Engineer: The target is an Activator of Hsp90 ATPase 1 family protein from Cyanobacteriota.

Target sequence: MWGKFQQSELRIEVSADEKKLKDSLLNIEQLEKWFFPLKFQDKRPNQLESGDKFIIKLGLVEVRNEVEIINSNCIRFLLSGGIDGYQEWCWGDEWIQSRLEGVSILPLNFAQTMNLLRLRTFVGAEIGERK

Starting nanobody sequence: EVQLVESGGGLVQAGGSLRLSCVASGITIEDDFLAWYRQPPGNERDWVATIYKDHTGYADSVKGRFTVSRDNAKNTLYLQMNSLEPEDTATYYCWDLARYIWGQGTLVTVSS

Analyst: Every structure and outcome here comes from computed predictions, not from measurements.

Engineer: With residues numbered sequentially along each chain, the first step is A98→Y in the binder's CDR3. How does it fare?

Analyst: It comes out about level in the prediction, so the parent sequence stays. Alanine rests against target L58 and forms a backbone-to-backbone hydrogen bond with target L60. Tyrosine keeps both and reaches target G59. Elsewhere, binder E44 meets target K4, while binder Y100 loses target L60, so the changes may offset each other.

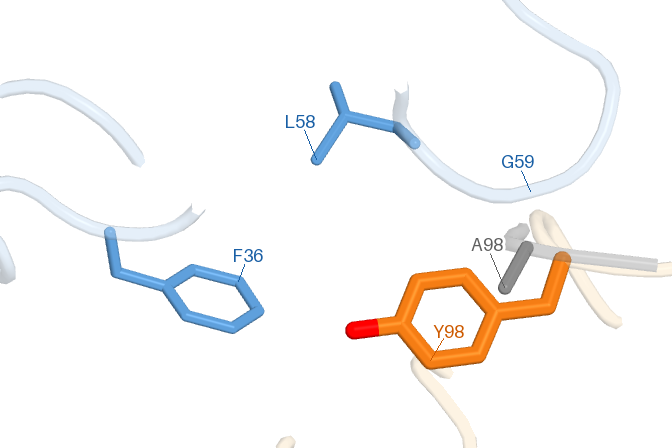
Binder edit A98→Y, with the old side chain in gray, the new one in orange and target F36, L58 and G59 in blue. Only one of the repeated predictions is pictured each time, with dashes for its possible hydrogen bonds; the text counts only contacts that most of the models share.

Engineer: What about G57→E in CDR2 together with R99→Y in CDR3?

Analyst: That is a large predicted loss, and neither edit is kept. In the parent sequence, G57 only grazes target F110, and R99 grazes target L60. The variant cannot be placed reliably on the target, so its contacts offer no explanation, and this step alone cannot separate the edits.

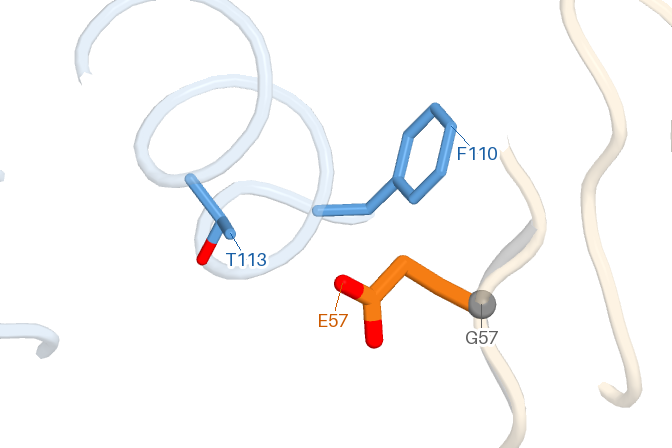
G57→E near target F110 and T113, with the variant overlaid on the earlier pose.

Engineer: And Y52→F and G57→L in CDR2, with W95→S in CDR3?

Analyst: The set comes out behind in the prediction and is dropped. Binder Y52 normally lies against target F36, F110 and M114, and binder W95 against target L106. The new pose is uncertain. Shrinking tryptophan to serine could remove useful hydrophobic surface, but any of these edits may be responsible.

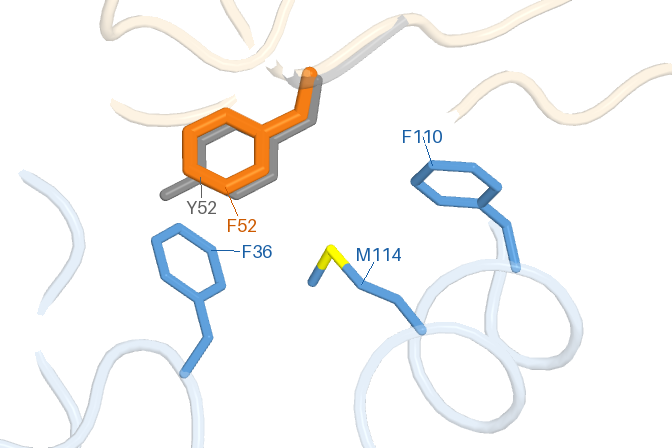
Y52→F overlaid on the earlier pose, beside target F36, F110 and M114.

Engineer: What does Y100→R do by itself in CDR3?

Analyst: It falls far behind in the prediction, so tyrosine stays. The ring sits against target L60 and V61, whereas the arginine variant has no dependable pose. A charged group is probably a poor substitute beside those aliphatic side chains.

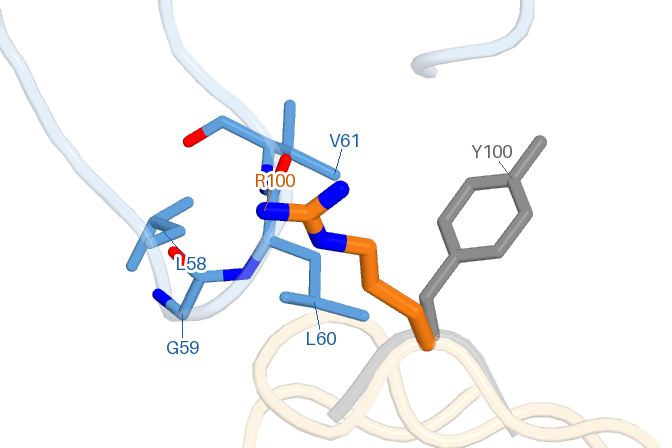
Y100→R overlaid on the earlier pose, with target L58, G59, L60 and V61.

Engineer: Back in CDR2, how do Y52→W and G57→T fare?

Analyst: They bring a large predicted loss and are discarded. No trustworthy arrangement emerges for the pair. Tryptophan may be too bulky where tyrosine meets target F36, F110 and M114, or threonine may not fit where glycine skims target F110.

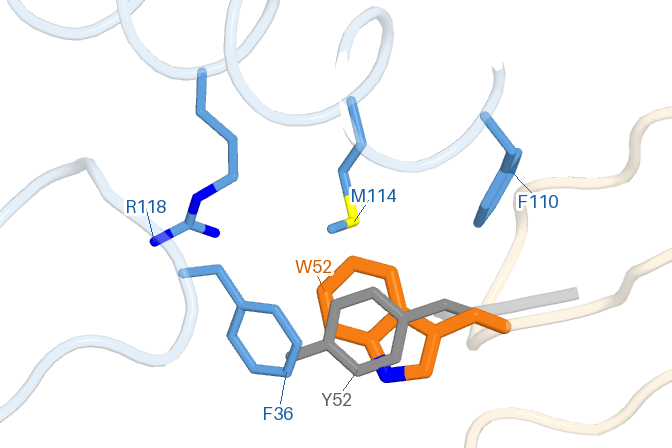
Y52→W among target F36, F110 and M114.

Engineer: What happens with G57→E alone?

Analyst: The predicted loss is again large, and glycine remains. Its light contact with target F110 gives way to an unresolved pose, so this edit is damaging even without R99→Y. Every variant replacing G57 so far loses ground. That suggests limited room or a need for glycine's backbone flexibility, although only glutamate is tested alone.

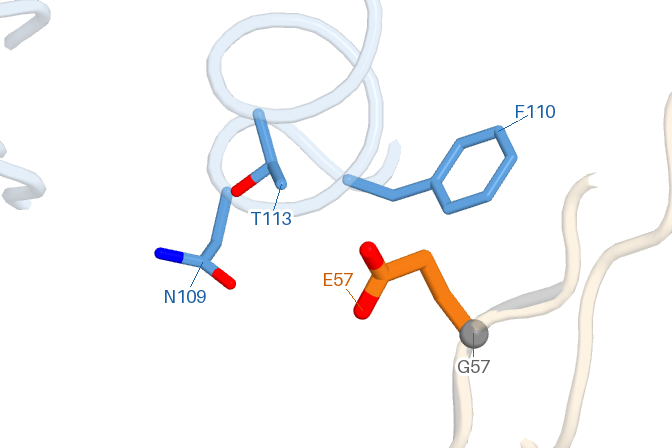
G57→E overlaid on the earlier pose, near target N109, F110 and T113.

Engineer: Suppose F33→L in CDR1 is combined with G57→L and A98→L?

Analyst: That combination comes out far behind in the prediction, leaving the parent sequence unchanged. Binder F33 ordinarily contacts target P107 and F110, while binder A98 meets target L58 and L60. The variant's placement is too uncertain to compare. Replacing G57 is a plausible cause, but the result gives no verdict on any individual leucine.

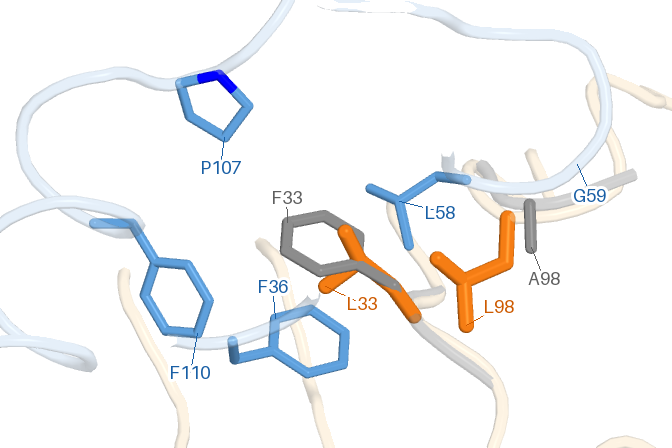
A98→L and F33→L overlaid on the earlier pose, with target F36, L58, G59, P107 and F110.

Engineer: What does R99→T do on its own?

Analyst: It is a predicted loss, so arginine stays. R99 only brushes target L60, and the threonine variant has no reliable placement, so the contacts do not explain the result.

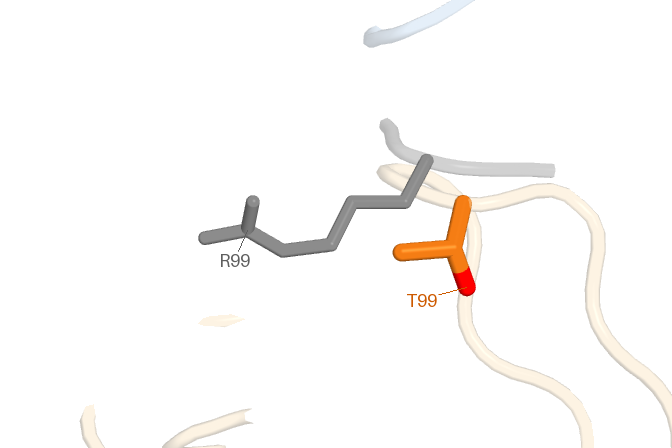
R99→T, with no target residue close enough to be drawn.

Engineer: How about K53→E in CDR2 with A98→F?

Analyst: This is a predicted gain, and both edits enter the parent sequence. K53 has no lasting target contact, but glutamate, with the opposite charge, forms a salt bridge to target R118. Binder F98 retains target L58 and the backbone bond to L60, and adds target F36 and G59. Binder L97 also picks up target V61. Charge pairing, added hydrophobic contact or both could account for the gain.

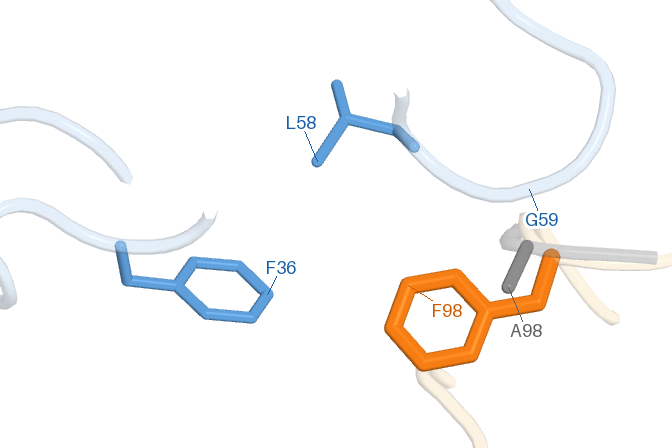
A98→F beside target F36, L58 and G59.

Engineer: And L97→I, next door in CDR3?

Analyst: It comes out ahead in the prediction and is kept. Leucine touches target L58, V61 and L106, whereas isoleucine meets target P107. Binder F33 shifts from target P107 to L58, and binder W102 loses target I105. Branching nearer the backbone may suit this space, though the contacts alone do not show why the exchange helps.

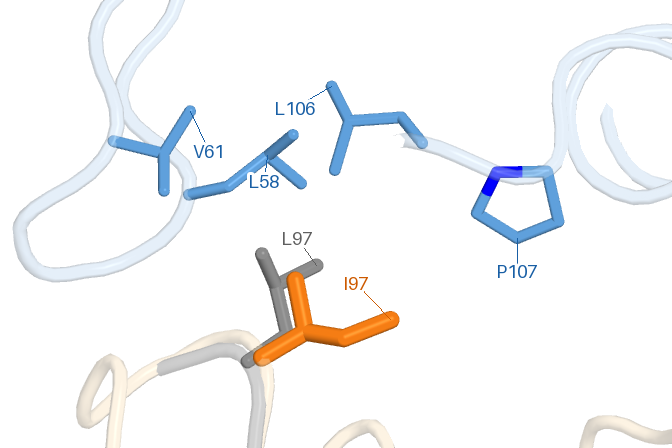
L97→I among target L58, V61, L106 and P107.

Engineer: Where does Y52→D land?

Analyst: Far behind in the prediction, so tyrosine remains. Its ring lies against target F36, F110 and M114, while the aspartate variant finds no convincing pose. A short, charged side chain probably cannot cover that hydrophobic patch and is costly to bury there.

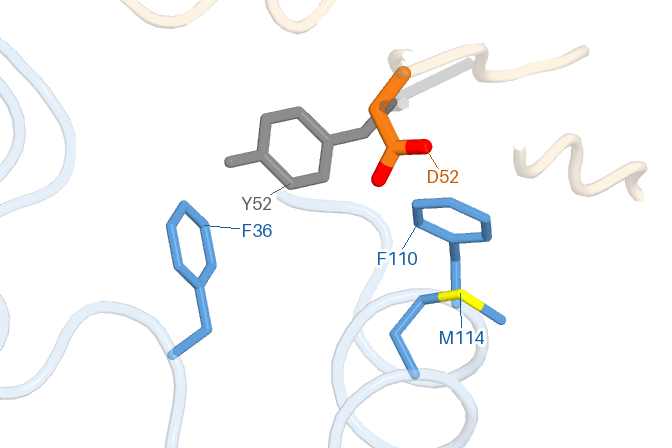
Y52→D beside target F36, F110 and M114.

Engineer: What about F98→A, restoring the starting residue?

Analyst: The reversal is a predicted gain and carries forward. Alanine gives up target F36 but keeps target L58 and the backbone bond to L60, and binder F33 now reaches target F36. The ring at 98 may be dispensable when a neighbour can cover that surface, which cautions against crediting it for the earlier paired gain.

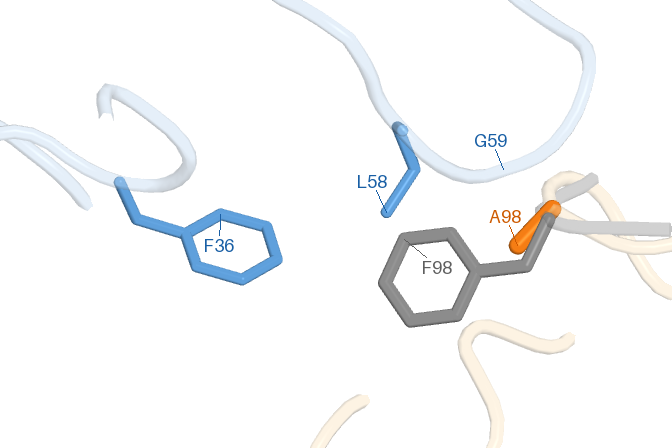
F98→A near target F36, L58 and G59.

Engineer: How do F33→L, H55→M in CDR2, and Y100→W fare together?

Analyst: They come out ahead in the prediction, and all join the parent sequence. Binder L33 keeps target F110 but lets go of F36 and L58. Methionine retains histidine's contacts with target F110 and M114 and adds T113. Tryptophan holds target L60 and V61 and extends to I105. A flexible nonpolar chain along the helix and a broader ring may improve coverage, but no edit is isolated.

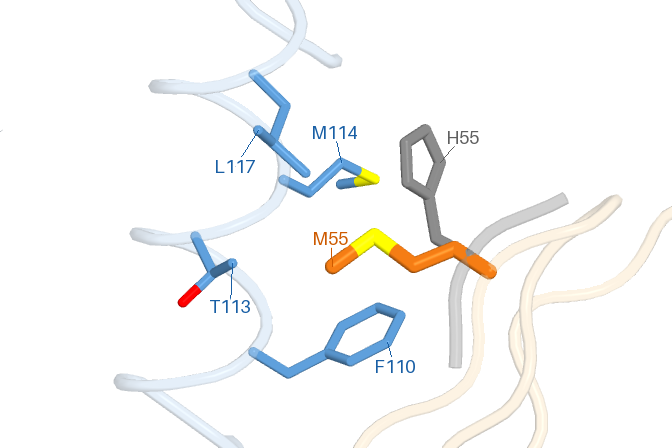
H55→M alongside target F110, T113, M114 and L117.

Engineer: What does A98→L do in this setting?

Analyst: It yields a predicted gain and is retained. Leucine trades target L58 for F36 and P37, and its backbone bond moves from target L60 to G59. Binder W100 gains target L58 and L106 while losing L60, binder L33 gains target F36, and binder W47 loses target F110. Given the mixed results with aromatic rings here, shape and neighbours probably matter more than size alone.

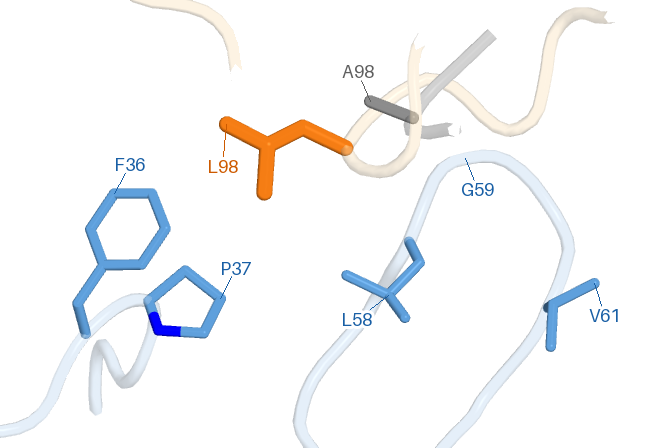
A98→L with target F36, P37, L58, G59 and V61.

Engineer: And I97→T with R99→K?

Analyst: The pair comes out behind in the prediction and is dropped. Isoleucine rests on target P107, whereas threonine only skims target L58 and L106. Lysine, like arginine, just grazes target L58 and G59. Binder L33 and Y52 both lose target F110. A polar group at 97 may unsettle the hydrophobic cluster, but the lysine could also contribute.

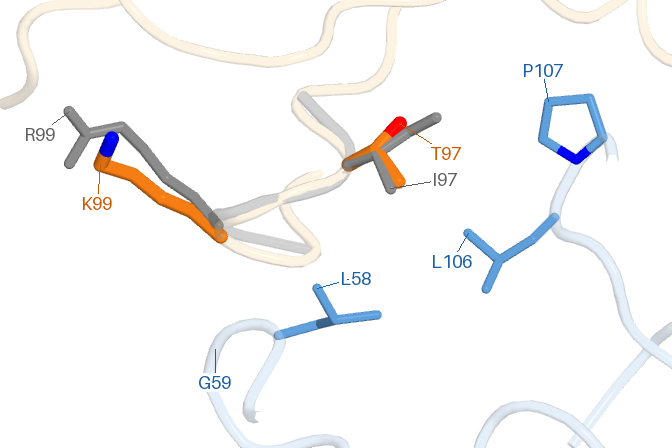
I97→T and R99→K near target L58, G59, L106 and P107.

Engineer: Which design is best overall?

Analyst: The one carrying F33→L, K53→E, H55→M, L97→I, A98→L and Y100→W. It comes out far ahead of the start in the prediction, with a confidently modelled interface.

Final sequence: EVQLVESGGGLVQAGGSLRLSCVASGITIEDDLLAWYRQPPGNERDWVATIYEDMTGYADSVKGRFTVSRDNAKNTLYLQMNSLEPEDTATYYCWDILRWIWGQGTLVTVSS

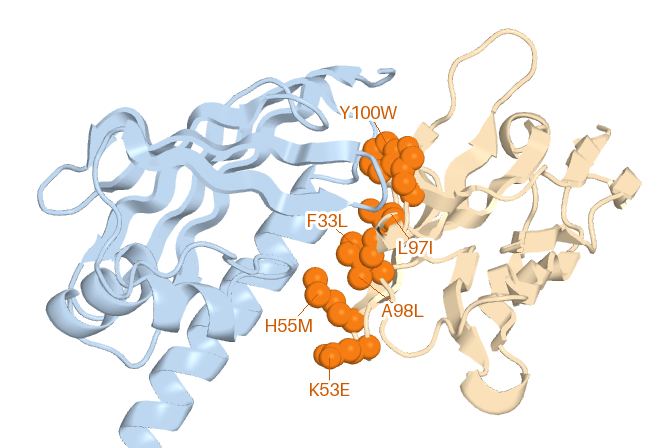
The final complex, with the target pale blue, the binder pale orange and side chains that differ from the start as orange spheres.

Engineer: What does this target want from a binder?

Analyst: The predictions favor hydrophobic coverage of the target helix around F110 and the nearby loops. Binder L33, T50, Y52 and M55 gather around target F110, with tyrosine also covering target F36 and M114. In CDR3, aliphatic I97 and L98 meet target P107, F36 and P37, while the large rings of binder W95 and W100 cover target I105 and L106.

The framework contributes too: binder Y37 hydrogen-bonds to the backbone of target I105, binder W47 rests on target P107, and acidic binder D46 pairs with target K4. Glutamate at binder position 53 is less certain, since its salt bridge to target R118 is not among the final contacts.

The predictions also favor keeping binder G57 and R99 despite their light contacts. They argue against charged replacements for the aromatic rings at 52 and 100 and, more tentatively, against small polar residues at 95 and 97.